# Shaping a minibinder against a Hyphomicrobiales alkylhydroperoxidase

How does a small helical protein hold on to a surface with few charges to pair with? This site on an alkylhydroperoxidase from Hyphomicrobiales offers a helix rich in alanine, valine and leucine, beside loops that mix nonpolar side chains, exposed backbone and acidic residues. A binder must cover the greasy parts without leaving polar groups buried and unpaired.

Target sequence: MPISSFDWNSSAASPEIVELAKAEQERAGRITNMKGVLLHSAPAFHLFGAVLPLKQSLQKRLGARAVDIFSLAISEDAQCLLCSLYFRRALKAHGVDPDSYEPTEDEAALIEIGHRIAAEPTSHHAAPPEGLKGLEARHGAEIVVAVVAYGSAMLATNRLNTTLGIPIDEDLLTAADVAGLASKASAA

Starting binder, 64 residues in three helices: SEDEDEEFAAVFATLSDDQLRILARILQTQLEQAKAFGDEDLVERAMRLLQLIQQAQFAKMLSE

All structures and binding changes here are a computational model's predictions, not experimental observations. Each trial modifies the current lead, initially the starting binder, and its substitutions are carried forward only if the variant does better.

## Trial 1: F8K, L15F, L23F

What happens with a lysine and two new phenylalanines? The result is a large predicted loss, and the variant cannot be placed reliably on the target. In the current lead, binder Phe8 lies against target Thr174, Ala175 and Val178, while binder Leu15 and Leu23 meet target Ala182 and Val178, respectively. Adding charge and bulk along this mostly nonpolar strip could spoil the fit, but no single substitution can be blamed.

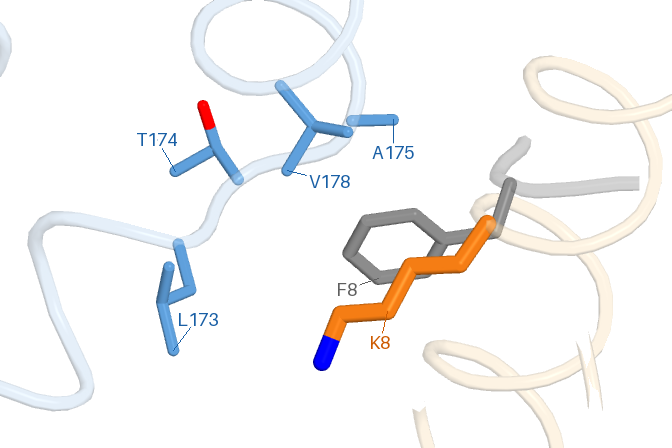
F8K beside target Leu173, Thr174, Ala175 and Val178, with the old side chain gray, the new one orange and target residues blue. Dashes in these pictures mark polar contacts in a single prediction; the discussion ignores those that don't recur across predictions.

## Trial 2: F37M, R45K

Do methionine and lysine stand in for phenylalanine and arginine? They are predicted to be harmless, without displacing the current lead. Binder Met37 keeps the ring's contacts with target Ser4, Ser5, Asn33 and Pro167, though not Val37. Binder Lys45, like arginine, touches target Glu170 and hydrogen-bonds to the Leu173 backbone. Each replacement seems to preserve enough of the original chemistry.

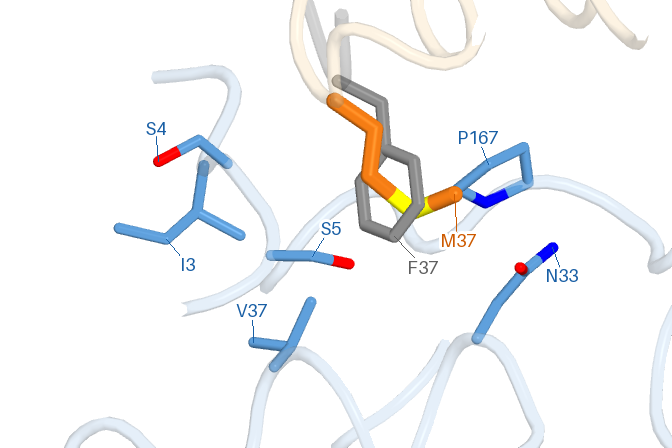
F37M among target Ile3, Ser4, Ser5, Asn33, Val37 and Pro167.

## Trial 3: L23I, Q30I

How do two isoleucines in helix 2 fare? The variant underperforms in silico. Binder Ile23 adds target Leu181 and Ala182 to its contact with Val178. However, binder Gln30 hydrogen-bonds to the backbone of target Ile168 and rests against Pro167 and Leu173, whereas Ile30 only touches Leu81 and Ile168. An isoleucine side chain cannot hydrogen-bond, which may outweigh the added packing.

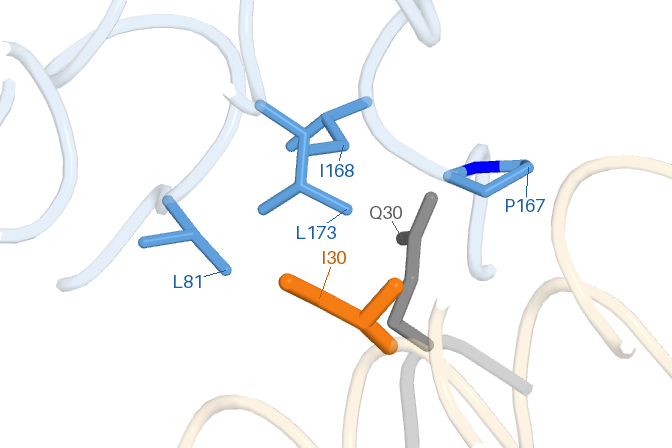
Q30I with target Leu81, Pro167, Ile168 and Leu173.

## Trial 4: Q28G, D41H

What follows from introducing glycine and histidine? The score is essentially level, so the current lead stays. Binder His41 replaces an aspartate's like-charge approach to target Glu170 with a hydrogen bond. Binder position 28 makes no lasting contact either way. Glycine may destabilize helix 2 and cancel a benefit, or neither substitution may matter much.

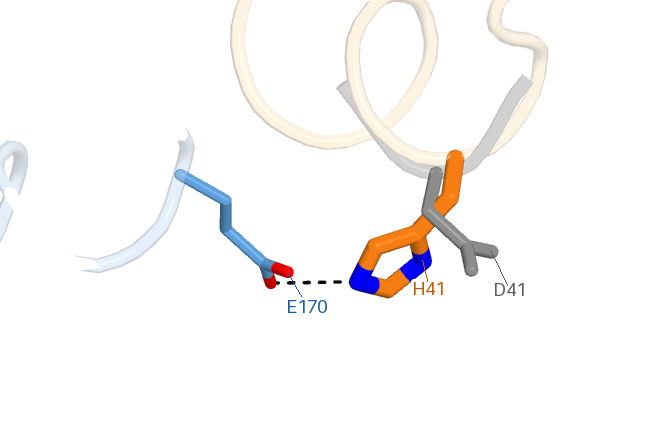
D41H next to target Glu170.

## Trial 5: I22Y, Q33K

What do tyrosine and lysine do in helix 2? Together they are predicted to strengthen binding, and this variant becomes the current lead. Binder position 22 still meets target Ala185, and position 33 still meets target Gly165 and Pro167. The gains are elsewhere: binder Gln19 hydrogen-bonds to the target Ala182 backbone, and binder Leu23 reaches target Leu181 and Ala182. Helix 2 may sit more snugly, though neither substitution can claim the credit alone.

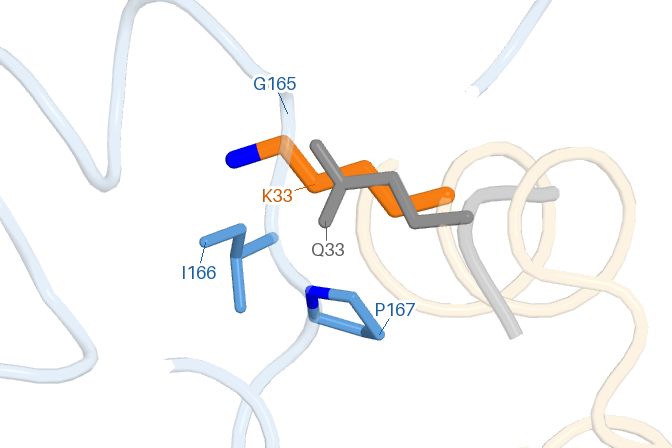
Q33K alongside target Gly165, Ile166 and Pro167.

## Trial 6: D17P, T29D, Q30N

How does the binder respond to proline, aspartate and a shorter amide? This combination is inferior by the score. Binder Asn30 retains the hydrogen bond to target Ile168 but no longer reaches Pro167 or Leu173, suggesting that length matters too. Binder positions 17 and 29 stay clear of the target, although their substitutions could affect helix 2 itself.

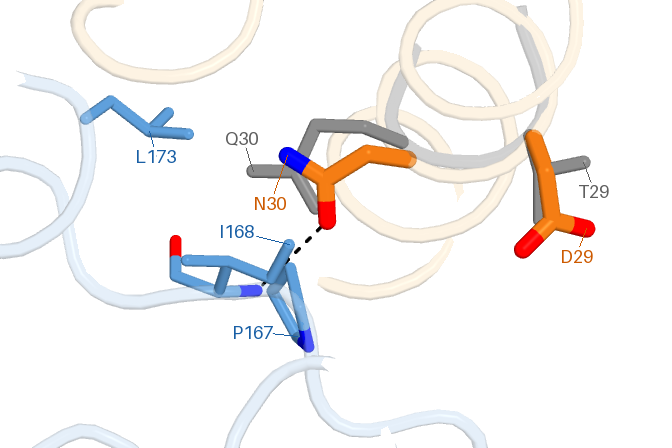
Q30N and T29D, with target Pro167, Ile168 and Leu173.

## Trial 7: L23A, I26E, A46L

What if one side chain shrinks, one gains a charge and one grows? The outcome is a predicted loss. Binder Ala23 only grazes the target helix that leucine covered. Binder Glu26 gives up target Leu81 and sits by Leu181, a poor neighbor for a carboxylate. Binder Leu46 newly reaches target Leu173, while binder Gln30 loses it and Pro167. The new contact apparently cannot repay the lost nonpolar packing.

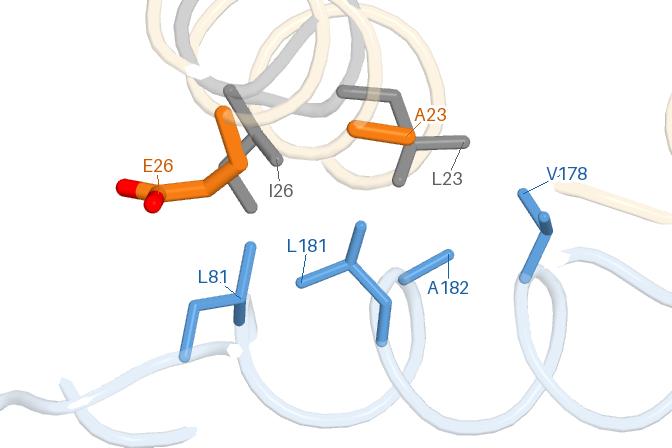
L23A and I26E near target Leu81, Val178, Leu181 and Ala182.

## Trial 8: D18N, L42V

What is the effect of removing a charge and shortening a leucine? The pair is predicted to weaken binding. Binder Leu42 spans target Pro167 and Glu170, whereas Val42 meets Asp169 and Glu170, trading a nonpolar ring for an acidic neighbor. That is the likelier cause, since binder Asp18 merely brushes target Ala185 before its replacement.

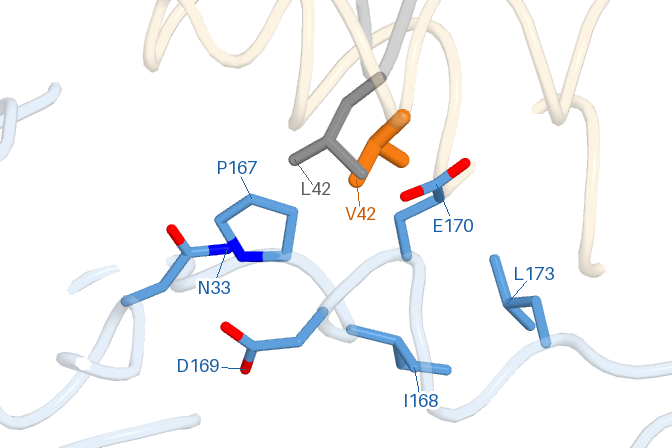
L42V with target Asn33 and the loop residues Pro167, Ile168, Asp169, Glu170 and Leu173.

## Trial 9: E7F, Q30M

How do two polar-to-nonpolar substitutions fare? The variant is far inferior by the score, and no trustworthy binding arrangement emerges. Binder Glu7 has only a glancing contact with target Ala175. Methionine at binder position 30 offers length but lacks the amide that bonds to the target Ile168 backbone. That loss is a plausible cause, though Phe7 may contribute.

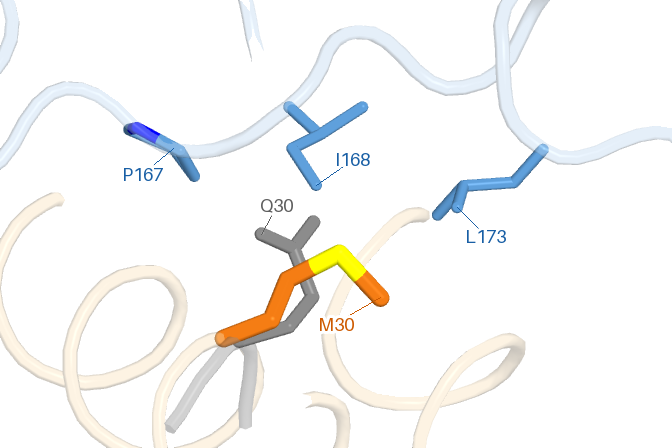
Q30M, with the variant laid onto the earlier design's pose, beside target Pro167, Ile168 and Leu173.

## Trial 10: L15F, I26E, A36N

What comes of combining a ring, an acid and an amide? They are predicted to be harmful. Binder Phe15, in the loop before helix 2, extends from target Ala182 to Val178 and Ala179, and binder Asn36 keeps alanine's contact with target Pro2. But binder Glu26 leaves target Leu81 and Leu181 for Leu82, and binder Gln30 loses target Pro167 and Leu173. Helix 2 seems to be less well seated.

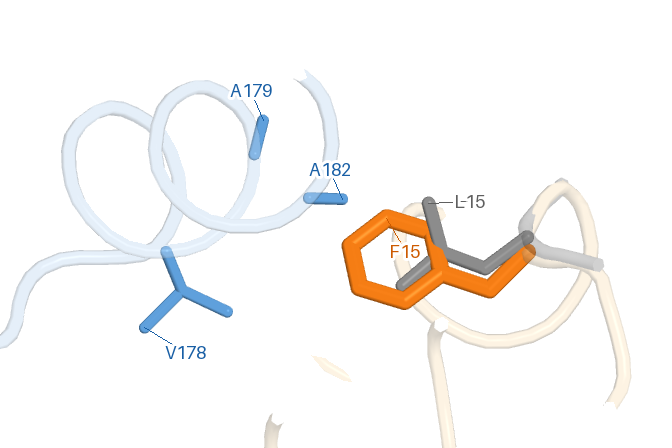
L15F against target Val178, Ala179 and Ala182.

## Trial 11: L23A, L31H

What happens when two leucines become alanine and histidine? Binding is predicted to weaken. Binder Ala23 hardly reaches target Val178 and Ala182, and position 31 makes no persistent contact before or after. Binder Phe8 and Phe12 also lose target Val178, and binder Leu15 loses target Ala182. Leu23 may therefore support a whole nonpolar cluster, although His31 could disturb the binder's fold.

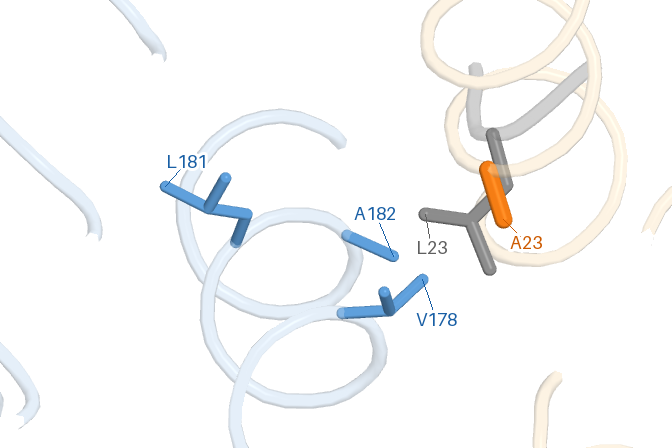
L23A facing target Val178, Leu181 and Ala182.

## Trial 12: L15V, L42I

How do valine and isoleucine compare with two leucines? There is no appreciable predicted change, and the current lead is retained. Binder Val15 only skims target Ala182, so close packing there seems dispensable. Binder Ile42 preserves contact with target Pro167 and Glu170. Set beside the valine of trial 8, this suggests that position 42 tolerates a different branching pattern if it still reaches the proline.

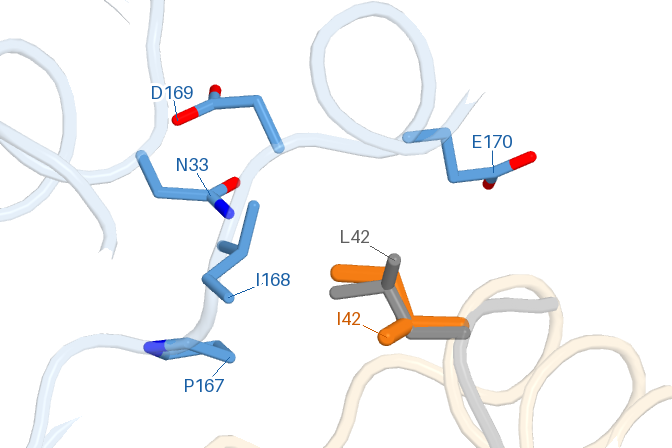
L42I with target Asn33, Pro167, Ile168, Asp169 and Glu170.

## Trial 13: L15F, D18E, F37I

What results from this set of size changes? It underperforms the current lead in silico. Binder Phe15 again broadens its contact with the target helix, and Glu18 remains peripheral. Binder Ile37 loses side-chain packing with target Ser5 and Val37, though it gains a backbone hydrogen bond to Ser5. Isoleucine may fill this space less well than phenylalanine or methionine, but Phe15 is also a suspect.

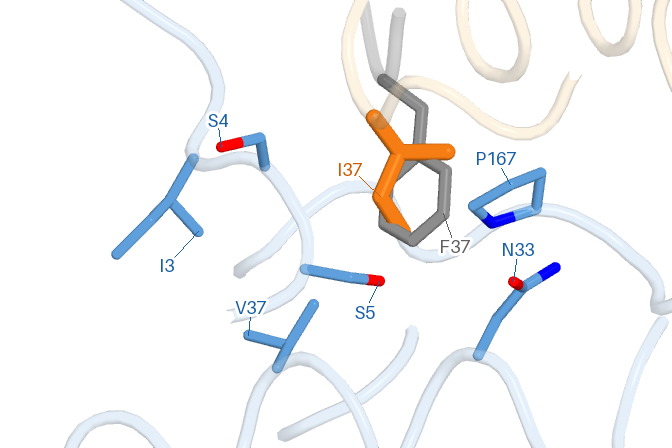
F37I among target Ile3, Ser4, Ser5, Asn33, Val37 and Pro167.

## Trial 14: L23F, A36E

What do larger side chains at both ends of helix 2 do? They produce a predicted loss. Binder Phe23 meets the same target residues as leucine, Val178, Leu181 and Ala182, and binder Glu36 stays on target Pro2. Yet binder Leu15 and Gln19 lose packing with target Ala182, and binder Tyr22 loses target Ala185. The ring may be wedging its neighbors away.

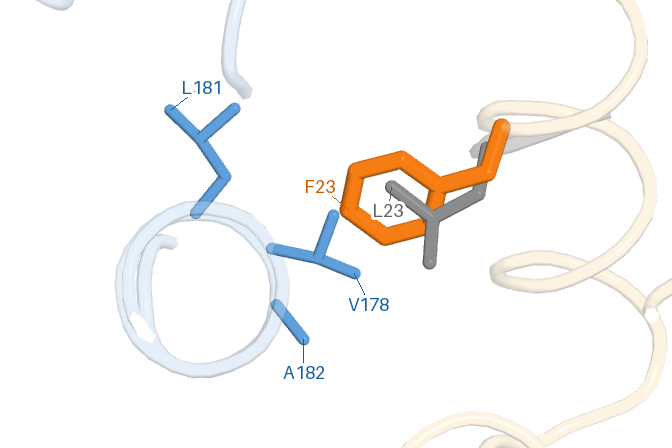
L23F against target Val178, Leu181 and Ala182.

## Trial 15: F8Y, D41H, L49V

How does the binder fare with tyrosine, histidine and valine? This variant outperforms the current lead in silico and takes its place. Binder Tyr8 keeps target Thr174 and Ala175, gives up Val178 and hydrogen-bonds to the Leu173 backbone, as binder Arg45 loses its own bond there. Binder position 41 scarcely touches target Glu170, and position 49 has no stable contact, before or after. The new hydroxyl is an appealing explanation, but it is not tested alone.

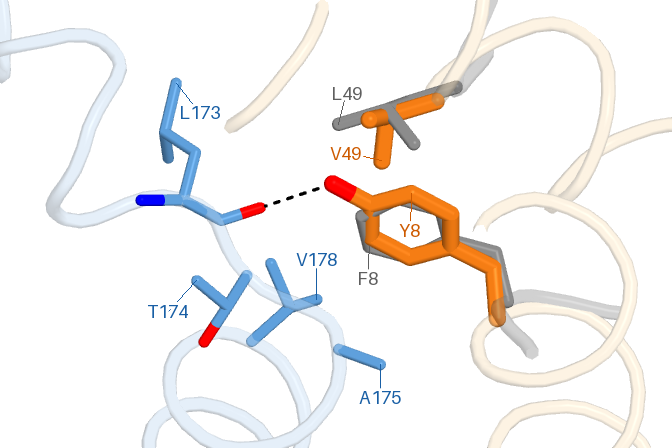
F8Y and L49V, with target Leu173, Thr174, Ala175 and Val178.

## Trial 16: L15F, A46L

What does extra nonpolar bulk at these positions do? It is predicted to be harmful. Binder Phe15 adds target Ala179, and binder Leu46 gains target Leu173. Meanwhile, binder Leu23 loses target Ala182, and binder Gln30 loses target Pro167 and Leu173. As in trial 7, Leu46 may be competing with Gln30 for space.

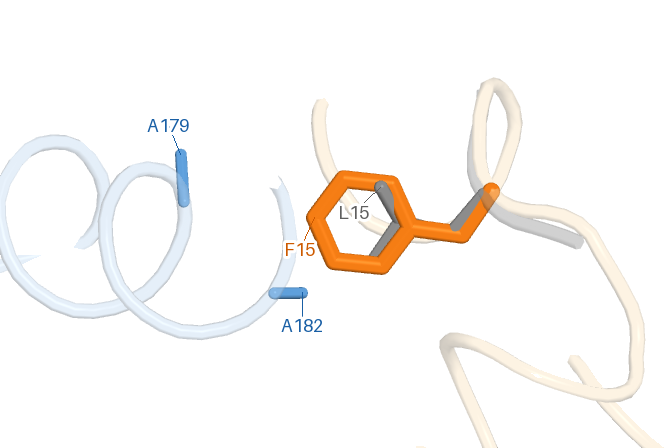
L15F beside target Ala179 and Ala182.

## Trial 17: L15F, Q30N

What if one residue grows while another shortens? The variant is inferior by the score. Binder Phe15 again adds target Ala179 to Ala182. Binder Asn30 holds the hydrogen bond to target Ile168 but loses Pro167 and Leu173, as in trial 6. That repetition points toward glutamine's reach, without clearing Phe15.

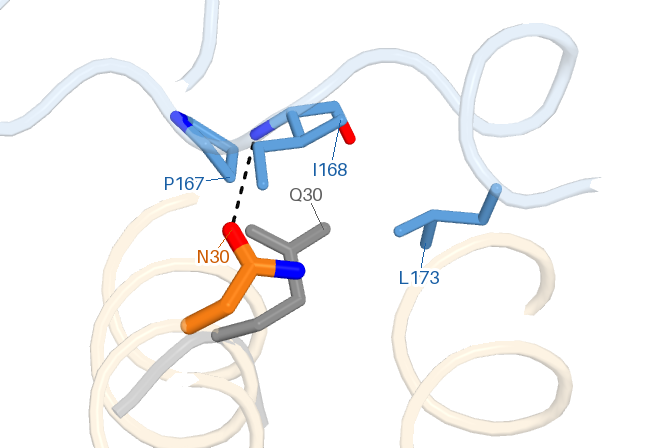
Q30N with target Pro167, Ile168 and Leu173.

## The resulting design

The best design overall comes from trial 15 and carries F8Y, I22Y, Q33K, D41H and L49V. It outperforms the starting binder in silico, and its interface is modelled with confidence.

Final sequence: SEDEDEEYAAVFATLSDDQLRYLARILQTQLEKAKAFGDEHLVERAMRVLQLIQQAQFAKMLSE

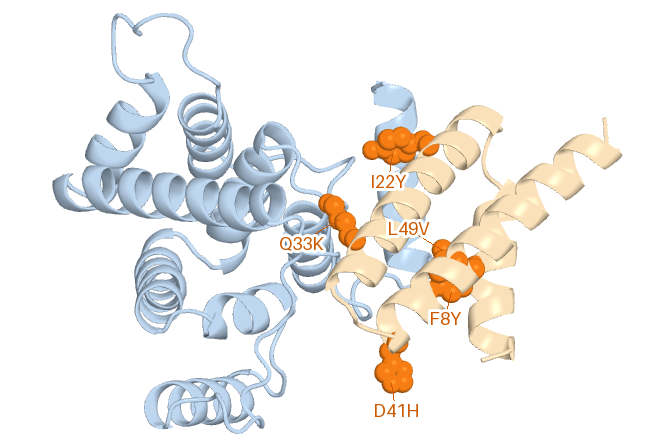
The whole final complex, with the target pale blue, the binder pale orange and side chains that differ from the start as orange spheres.

## What this target wants from a binder

Because substitutions always come in groups, these preferences are inferences. Along the target helix, the predictions favor a close-fitting nonpolar surface: leucine at binder position 23 against target Val178, Leu181 and Ala182, and isoleucine at position 26 against target Leu81 and Leu181. Binder Val11, Phe12 and a modest aliphatic residue at 15 complete the patch, with Tyr22 at its edge.

They also favor side chains that both pack and hydrogen-bond to the target backbone: binder Gln30 to target Ile168, Tyr8 to target Leu173, and Gln19 to target Ala182. Around target Pro167, the binder does well with phenylalanine or methionine at 37, leucine or isoleucine at 42, and lysine at 33. Arginine or lysine at binder position 45 suits target Glu170.

The predictions argue against replacing binder Gln30 or Leu23, putting glutamate at 26 or lysine at 8, shortening 42 to valine, using isoleucine at 37, and adding bulk at 15 or 46. An extra contact appears to be worth little when it disturbs those already in place.